The starting design is a 91-residue minibinder whose three helices lie against a site-specific integrase from Streptomyces.

Target sequence: MESRVSSVDYQRGILSELSSILEAAVDDKRLARNPMHAKSVRWPKSPRERRDAWPMATALRVRDAINERNRIAVAVGLGCGLRQGEVFGLSPEDIDHERGMLHVRRQVQAIHGRLHFTLPKGKKIRTVGLPPSVAEELKRHIEAFPPVEVELPWGKPEGERRKSSLLLTTRFGNAIAVNAWNTYTWKPALAKAGVIPPRAEGVKAWQWAAAPKDGFHVLRHTYASIMLEAGESVVTLARWLGHSSPAITLGYYAHFMPEAGSKGRGAIDGLLGEGGASAR

Starting binder sequence: MTFLELIQELEELALAAAEEFPNFSLSIQHRFLEAAIRLLASMLEEILEEHPDDEEVIAAFERAERIFMPLFREYRRRAERRDDDDDDDDR

Predicted starting complex, target first:
């Protein structure tokens, strides 16, 4: 029992050492205050974290419910963790079948209703792992829905125009606008999958129940949850997700802390009220 | 203290803590992990912004992280089992 002699003193020593490390971090301005001295520690709420990631069964129901032209968006969002605009910016040359990798080189973005290509969020291209099952779905998608060349400005709506062959377009061969896609493709799929109620009778085709927690981004949160449970390094996951938000960084670790699910009211308001939360 | 030195201090602490962690009460496990998470998140953010290609810094952080991940899983498993078994709304 050599490792457990005077266990209480050993535990106090460990906590004291953590407090010293935290003080050094505060002194170096890496933390605003020492959390060991906090009366209460605010976490992302566990119920909110759980609602921000779907059970796999839910993700699969939505994949099955979405129309065939757009099914690949679910497969890539869930299997590779791409942001929605990055999915809409995918091109055949981004797929590296030989190495099993997917290059995230651009996104489609709208400013004042005008679409343009731009770098991924964070202004860096990245490469992510491409699961074999997603690679096969991409092959089938390209066979059924050949890529369409689209020309858009680069960087901003007034930018130099560039052509890219896109995997996903409207049925009319145009780049996808996120808001229209959410209204006419995503929400109907959610309703068919039982995630949101169907439209009430007599309402217009675009009038759906609000579902701020069931936007496309939930696939990326589900991907992150799966990767964390599989034991993937958080550094690797953050790189593949193209992450830079403090709220998302804290969320990776808070994923494992059920306290927010039992007693953690209010802590999430602080997290979501900060600049990083506005992108939801 | 350099950023690398701080990460190395955290790694050494994590190793010592991992040996004793099963013997922590649930509340001590919770307090320890809550505090550690804030530092881990801050370090990760600094790595991504300031040291994205610094292999030594990244390797040190990943070693510390690998020690912490089993601790997070053990705490979650223990905390969820208590909620399932007791549902004692302790408040």
């Amino acid at each position: 029992m050599e490792s457990r002699v005077s266990s209480v003193d050993y535990q106090r020593g460990i906590l004291s050492e953590l407090s010293s490390i935290l003080e050094a971090a505060v002194d170096d301005k890496r933390l605003a205050r020492n959390p060991m001295h906090a009366k209460s520690v605010r976490w992302p709420k566990s119920p909110r974290e759980r609602r921000d990631a779907w059970p796999m069964a839910t993700a699969l129901r939505v994949r099955d419910a979405i129309n065939e032209r757009n099914r690949i968006a679910v497969a890539v969002g869930l299997g590779c963790g791409l942001r929605q605009g990055e999915v809409f910016g995918l091109s055949p040359e981004d797929i590296d079948h030989e190495r099993g990798m997917l290059h995230v080189r651009r996104q489609v973005q709208a400013i004042h209703g005008r679409l343009h290509f731009t770098l991924p969020k964070g202004k860096k291209i990245r490469t992510v792992g491409l699961p074999p099952s997603v690679a096969e779905e991409l092959k089938r998608h390209i066979e059924a829905f050949p890529p369409v060349e689209v020309e858009l400005p680069w960087g901003k709506p007034e930018g130099e125009r560039r052509k890219s062959s896109l995997l996903l377009t409207t049925r009319f061969g145009n780049a996808i606008a996120v808001n229209a896609w959410n209204t006419y493709t995503w929400k109907p799929a959610l309703a068919k999958a039982g995630v949101i109620p169907p439209r009430a009778e007599g309402v217009k085709a675009w009038q759906w129940a609000a579902a701020p927690k069931d936007g496309f981004h939930v696939l990326r949160h589900t991907y992150a949850s799966i990767m964390l449970e599989a034991g993937e390094s958080v550094v690797t996951l953050a790189r593949w997700l193209g992450h830079s938000s403090p709220a998302i960084t804290l969320g990776y670790y808070a994923h494992f802390m059920p306290e927010a699910g039992s007693k953690g009211r209010g802590a999430i308001d602080g997290l979501l009220g900060e600049g990083g939360a506005s992108a939801r | 203290m350099t950023f690398l030195e701080l990460i190395q201090e955290l790694e050494e602490l994590a190793l010592a803590a991992a040996e004793e962690f099963p013997n922590f009460s649930l509340s001590i496990q919770h307090r320890f992990l809550e505090a550690a998470i804030r530092l881990l998140a801050s370090m990760l953010e600094e790595i991504l912004e300031e040291h994205p290609d610094d292999e030594e810094v990244i390797a040190a952080f990943e070693r510390a992280e690998r020690i912490f991940m089993p601790l997070f899983r053990e705490y979650r498993r223990r905390a969820e089992r208590r909620d399932d078994d007791d549902d004692d709304d302790d408040r």

The binder's first helix rests along the target's N-terminal helix, around target Ile14, Leu18 and Ile21. Its third helix covers a separate surface that includes target Glu229, Tyr253 and Phe256, and its second helix touches both regions. All structures and outcomes here are computed, and none has been confirmed by experiment.

## Glutamine at 39

Is Leu39Gln harmful or helpful to the complex? Neither: predicted binding is about the same. In the second helix, Leu39 lies against target Leu22. With glutamine the binder shifts, and the new side chain hydrogen-bonds to the backbone of target Gln11 and Leu15 while touching Ile14 and Leu18. These contacts may offset the lost one. Leucine stays.

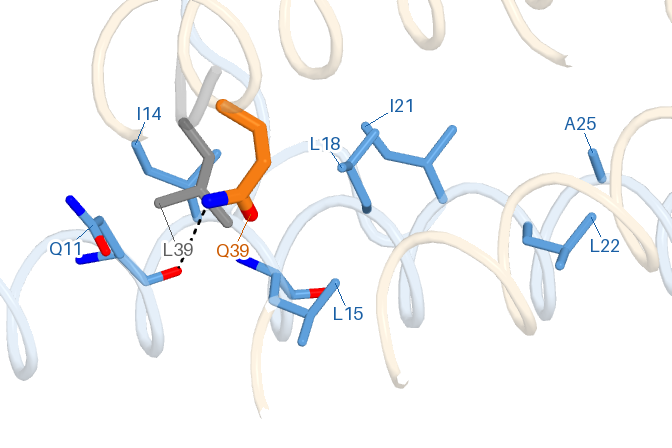
Leu39Gln, with the old side chain gray, the new one orange and target residues, including Gln11, Leu15 and Leu22, blue. Here and below, any dashes link polar atoms that lie close in one sampled model; a bond that most other predictions lack is treated as absent in the text.

## Phenylalanine at 39

Does the design bind worse after Leu39Phe? Yes, it is predicted to. The ring keeps the contact with target Leu22 and adds Ile21 and Ala25, so the contacts alone do not explain the decline. A rigid ring may fit less comfortably than leucine or glutamine. The starting design stands.

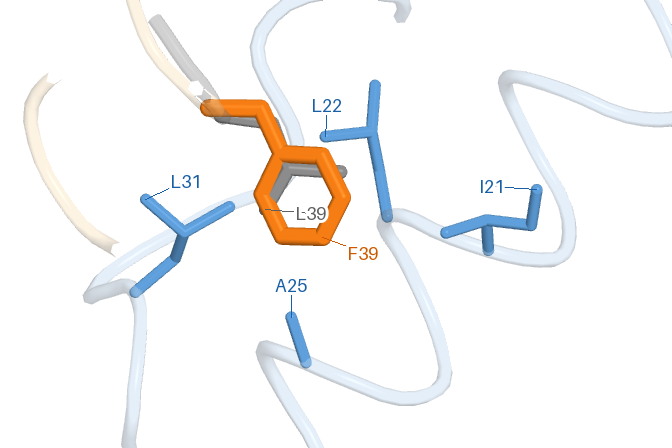
Leu39Phe beside target Ile21, Leu22 and Ala25.

## Positions 44 and 65

Suppose Leu44Lys and Glu65Phe were present: would the binder be poorer? Yes, far poorer in the prediction. Leu44, in the second helix, touches target Val235 and Thr249, while Glu65, in the third, hydrogen-bonds to target Tyr253 and the Val234 backbone. The mutant cannot be placed reliably. Burying a charge and removing hydrogen bonds could each be costly, but their effects cannot be separated.

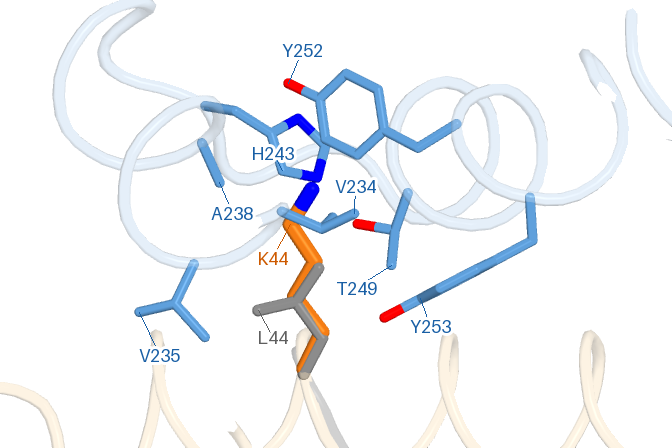
Leu44Lys laid onto the earlier design's pose, near target Val235, Thr249 and Tyr253.

## Positions 41 and 44

Which way does affinity move with Ala41Tyr and Leu44Trp? Sharply downward, as computed. Ala41 sits against target Thr249 and Leu250, one helical turn from the binder's Leu44. No dependable arrangement emerges for the mutant. Two large rings plausibly overcrowd this face, though neither can be blamed alone.

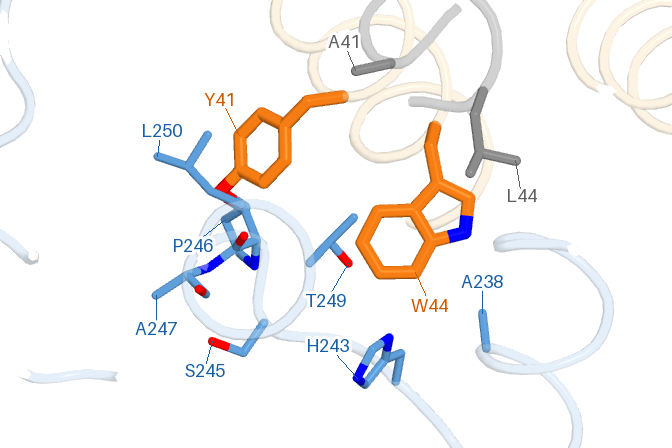
Ala41Tyr and Leu44Trp near target Ala238, Pro246, Thr249 and Leu250.

## Positions 37 and 46

Does the mutant with Ile37Met and Glu46Thr retain less affinity? No, it is predicted to hold more. Both positions are in the second helix. Ile37 touches target Tyr253 and Met257, whereas flexible methionine reaches Leu250, Tyr253 and Ala254. Position 46 trades a salt bridge with target Arg30 for a hydrogen bond to Gln11.

The binder's Phe3 and Leu6 also meet target Val8 and Gln11, respectively, suggesting that the target's N-terminal helix is seated differently. Either substitution could be responsible, and both are carried forward in the best design so far.

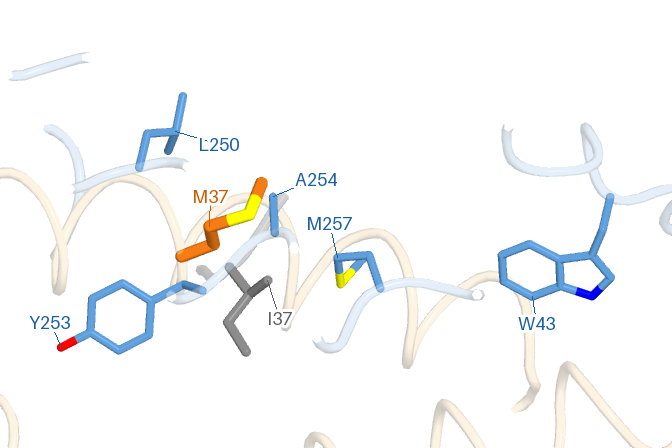
Ile37Met beside target Leu250, Tyr253, Ala254 and Met257.

## Valine at 44

What does Leu44Val do to the strength of the complex? It strengthens the modelled complex. Valine keeps leucine's contacts with target Val235 and Thr249, gives up Tyr252 and adds Val234 and Tyr253. The binder's Ile47 also reaches target Val235. A shorter hydrophobic side chain may let the helix settle more snugly. Val44 joins Met37 and Thr46 in the best design so far.

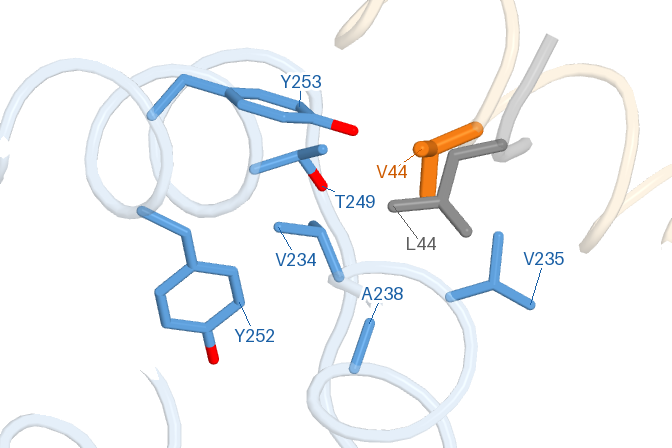
Leu44Val among target Val234, Val235, Thr249 and Tyr253.

## Positions 10 and 38

Are Leu10Ala and Arg38Glu harmful or helpful? Together they are predicted to be roughly neutral. Alanine all but loses the contact that first-helix Leu10 makes with target Leu15. Glutamate gives up Arg38's salt bridge to target Glu17 and only grazes Tyr10, Ile14 and Leu250. The old contacts seem dispensable, but the pair is not kept.

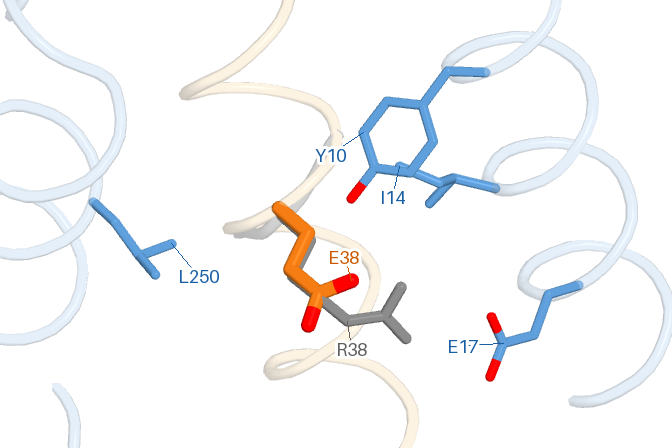
Arg38Glu near target Tyr10, Ile14, Glu17 and Leu250.

## Tryptophan at 65

Is the Glu65Trp mutant a worse binder than the best design so far? Yes, its computed binding is weaker. Glu65 hydrogen-bonds to target Ser233, Tyr253 and the Val234 backbone. Tryptophan instead leans on target Val234, Leu250 and Met257, and the binder shifts. Nonpolar contact apparently cannot replace the carboxylate's directional bonds.

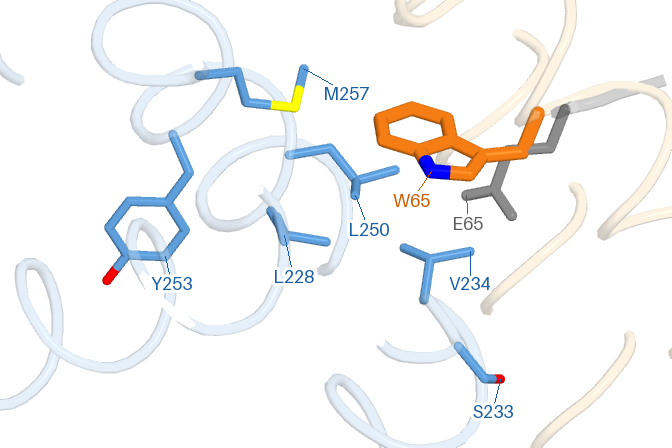
Glu65Trp near target Ser233, Val234, Leu250, Tyr253 and Met257.

## Valine at 41

Suppose Ala41Val were present: would binding be poorer? Yes, it is expected to be. Alanine nestles against target Thr249, Leu250 and Tyr253. Valine adds target Pro246, but the binder's Val44 loses target Val234 and Tyr253, and its Glu65 loses the bond to target Ser233. Even modest bulk here may prop the neighbouring surfaces apart.

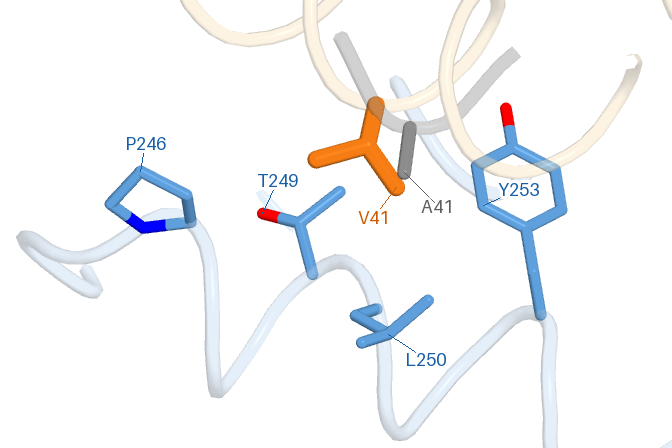
Ala41Val among target Pro246, Thr249, Leu250 and Tyr253.

## Proline at 17

Which direction does affinity take with Ala17Pro? Steeply downward in the prediction. Ala17, within the first helix, touches target Leu22, and the mutant has no trustworthy placement. Proline lacks the backbone hydrogen needed for helical hydrogen bonding, so it probably distorts the helix.

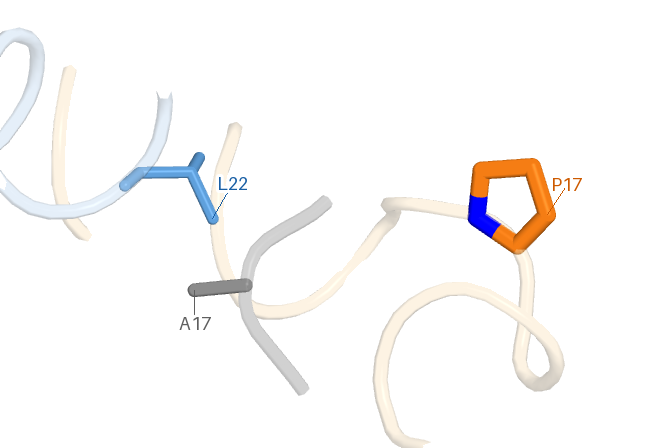
Ala17Pro laid onto the earlier design's pose, beside target Leu22.

## Positions 13 and 20

Does the mutant with Leu13Ile and Glu20Ser retain less affinity? No, its predicted affinity is about the same. In the first helix, Leu13 touches target Leu15, Leu18 and Ser19, of which isoleucine keeps only Leu15. Serine drops Glu20's salt bridge to target Lys29 and finds no lasting partner. The lost contacts seem to matter little, and neither substitution is adopted.

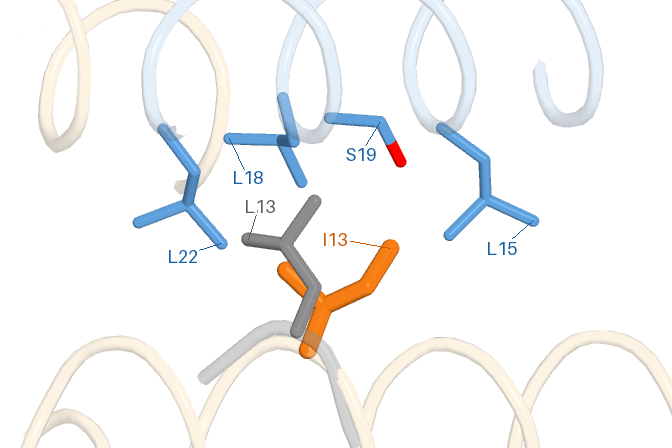
Leu13Ile beside target Leu15, Leu18 and Ser19.

## Positions 48 and 69

What do Leu48Pro and Met69Ile do to the strength of the complex? They are predicted to weaken it greatly. Leu48 only brushes target Val235, Ala238 and Arg239, and proline makes no stable contact. Position 69, in the third helix, touches target Phe256 with either side chain. The binder's Pro52 loses its backbone hydrogen bond to target Arg239, hinting that Pro48 disturbs the end of the second helix, although Ile69 may contribute to the decline.

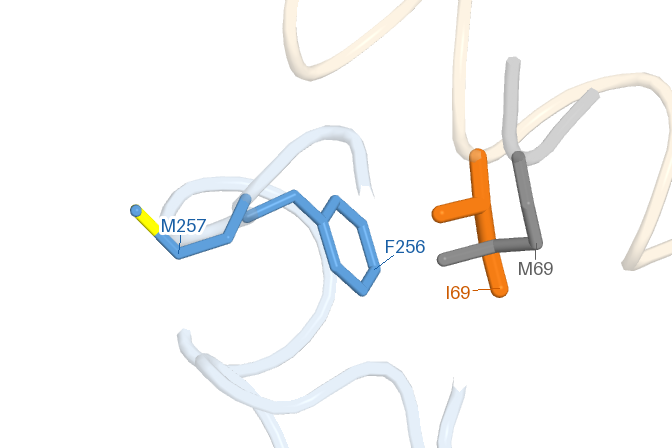
Met69Ile beside target Phe256 and Met257.

## Leucine at 34

Is Glu34Leu harmful or helpful? Neither, as modelled. In the second helix, Glu34 sits near the like charge of target Glu17. Leucine removes that pairing and touches target Met257 and Leu271. The contacts do not explain why this seemingly favourable exchange brings no gain, and glutamate stays.

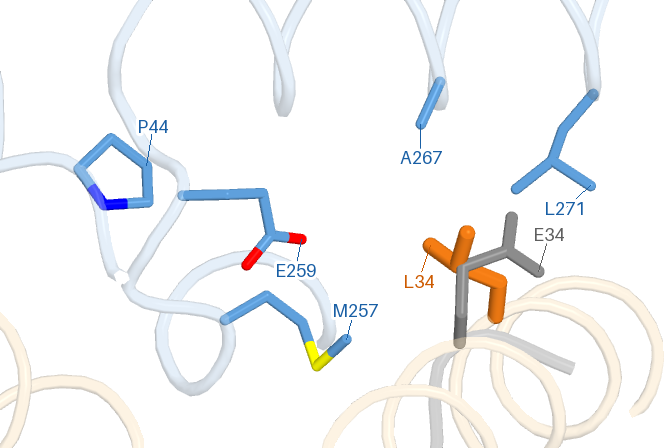
Glu34Leu near target Met257 and Leu271.

## Threonine at 42

Does the design bind worse after Ser42Thr? Yes, predicted binding falls. Ser42, in the second helix, touches target Tyr10 and hydrogen-bonds to Gln11 through both side chain and backbone. Threonine keeps only the Tyr10 contact, and the binder's Met43 also loses target Gln11. The extra methyl group may spoil a close polar fit.

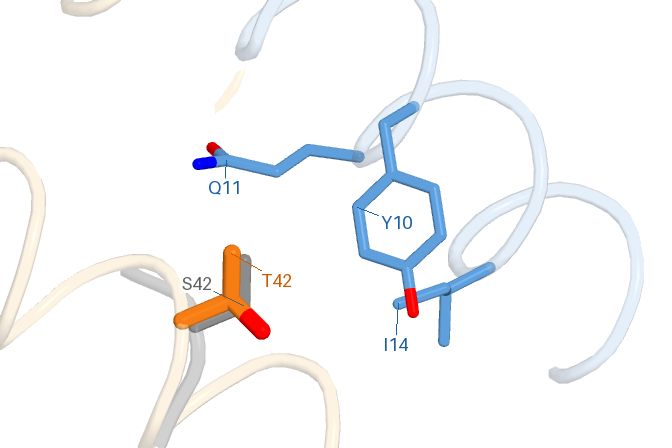
Ser42Thr beside target Tyr10, Gln11 and Ile14.

## Aspartate at 73

Suppose Arg73Asp were present: would the binder be poorer? Yes, it is predicted to be much poorer. From the third helix, Arg73 forms a salt bridge with target Glu229 and hydrogen-bonds to its backbone. Aspartate holds no consistent contact, probably because it is too short and carries the same charge as that glutamate.

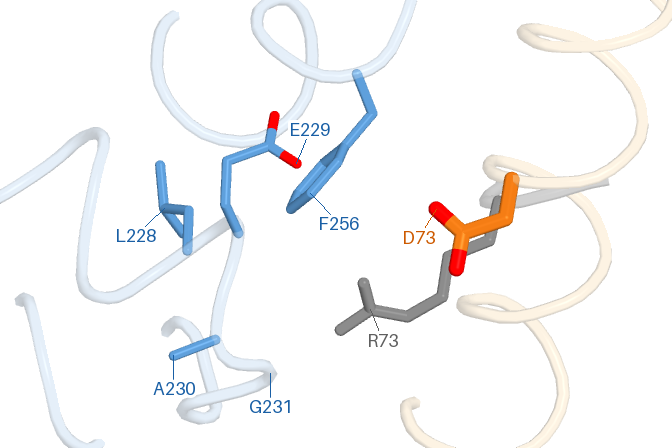
Arg73Asp near target Leu228, Glu229 and Phe256.

## Positions 13 and 82

Which way does affinity move with Leu13Val and Arg82His? Computed affinity stays about where it is. Like isoleucine, Val13 keeps target Leu15 and lets go of Leu18 and Ser19. Position 82, late in the third helix, has no regular target partner before or after. Both sites appear tolerant, and the best design so far is unchanged.

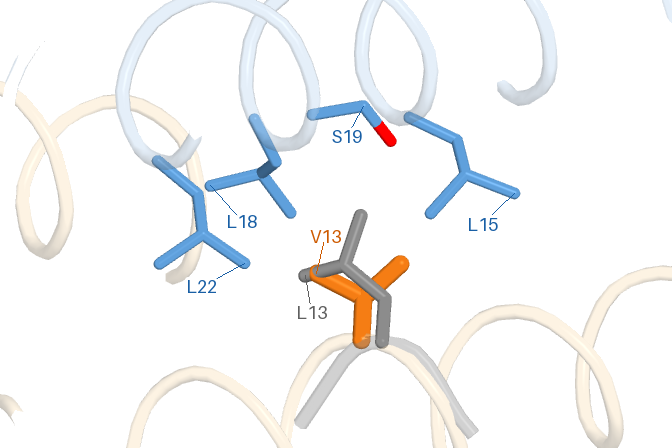
Leu13Val beside target Leu15, Leu18 and Ser19.

## Methionine at 65

Does the Glu65Met mutant retain less affinity than the best design so far? Yes, far less is predicted. Methionine touches target Val234, Leu250 and Tyr253 but makes none of glutamate's hydrogen bonds, and the binder shifts. Since a flexible chain and tryptophan's rigid ring both do worse, the missing polar bonds are the likely common cause.

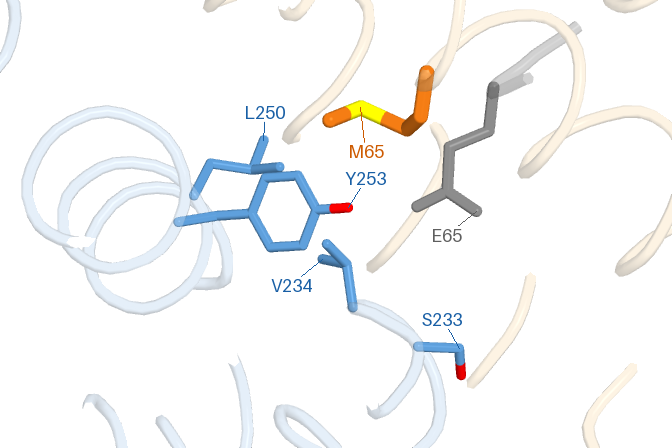
Glu65Met among target Ser233, Val234, Leu250 and Tyr253.

## What the target wants

The best design overall carries Ile37Met, Leu44Val and Glu46Thr, and is predicted to bind far better than the start, with a confidently modelled interface.

Final binder sequence: MTFLELIQELEELALAAAEEFPNFSLSIQHRFLEAAMRLLASMVETILEEHPDDEEVIAAFERAERIFMPLFREYRRRAERRDDDDDDDDR

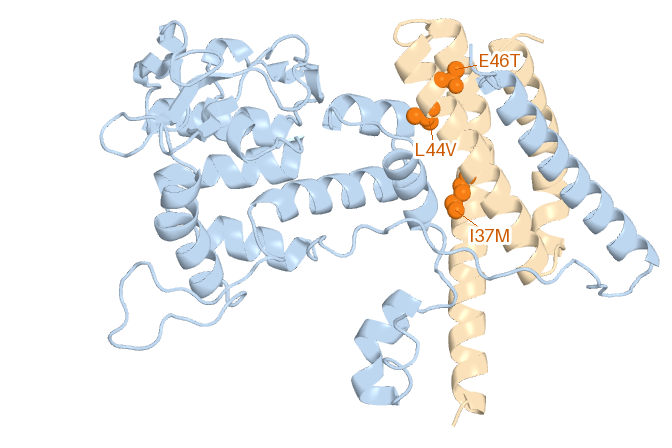
The final complex, with the target pale blue, the binder pale orange and the substituted Met37, Val44 and Thr46 side chains as orange spheres.

The predictions favour a second helix that fits closely through compact side chains: alanine at 41 against target Thr249, Leu250 and Tyr253, serine at 42 bonding to target Gln11, and valine at 44 beside target Val234 and Val235. They also favour, as a pair, methionine at 37 against target Tyr253 and threonine at 46 bonding to target Gln11. On the third helix, they favour glutamate at 65 for its hydrogen bonds around target Ser233 and Tyr253, and arginine at 73 opposite target Glu229.

Binder positions 10, 13, 20, 34, 38 and 82 tolerate the substitutions tried, and 39 accepts glutamine. The predictions argue against added bulk at 41 or 42, an aromatic ring at 39, a nonpolar residue at 65, a negative charge at 73 and proline within the helices. Lysine or tryptophan at 44 is also suspect, although each appears only alongside another substitution.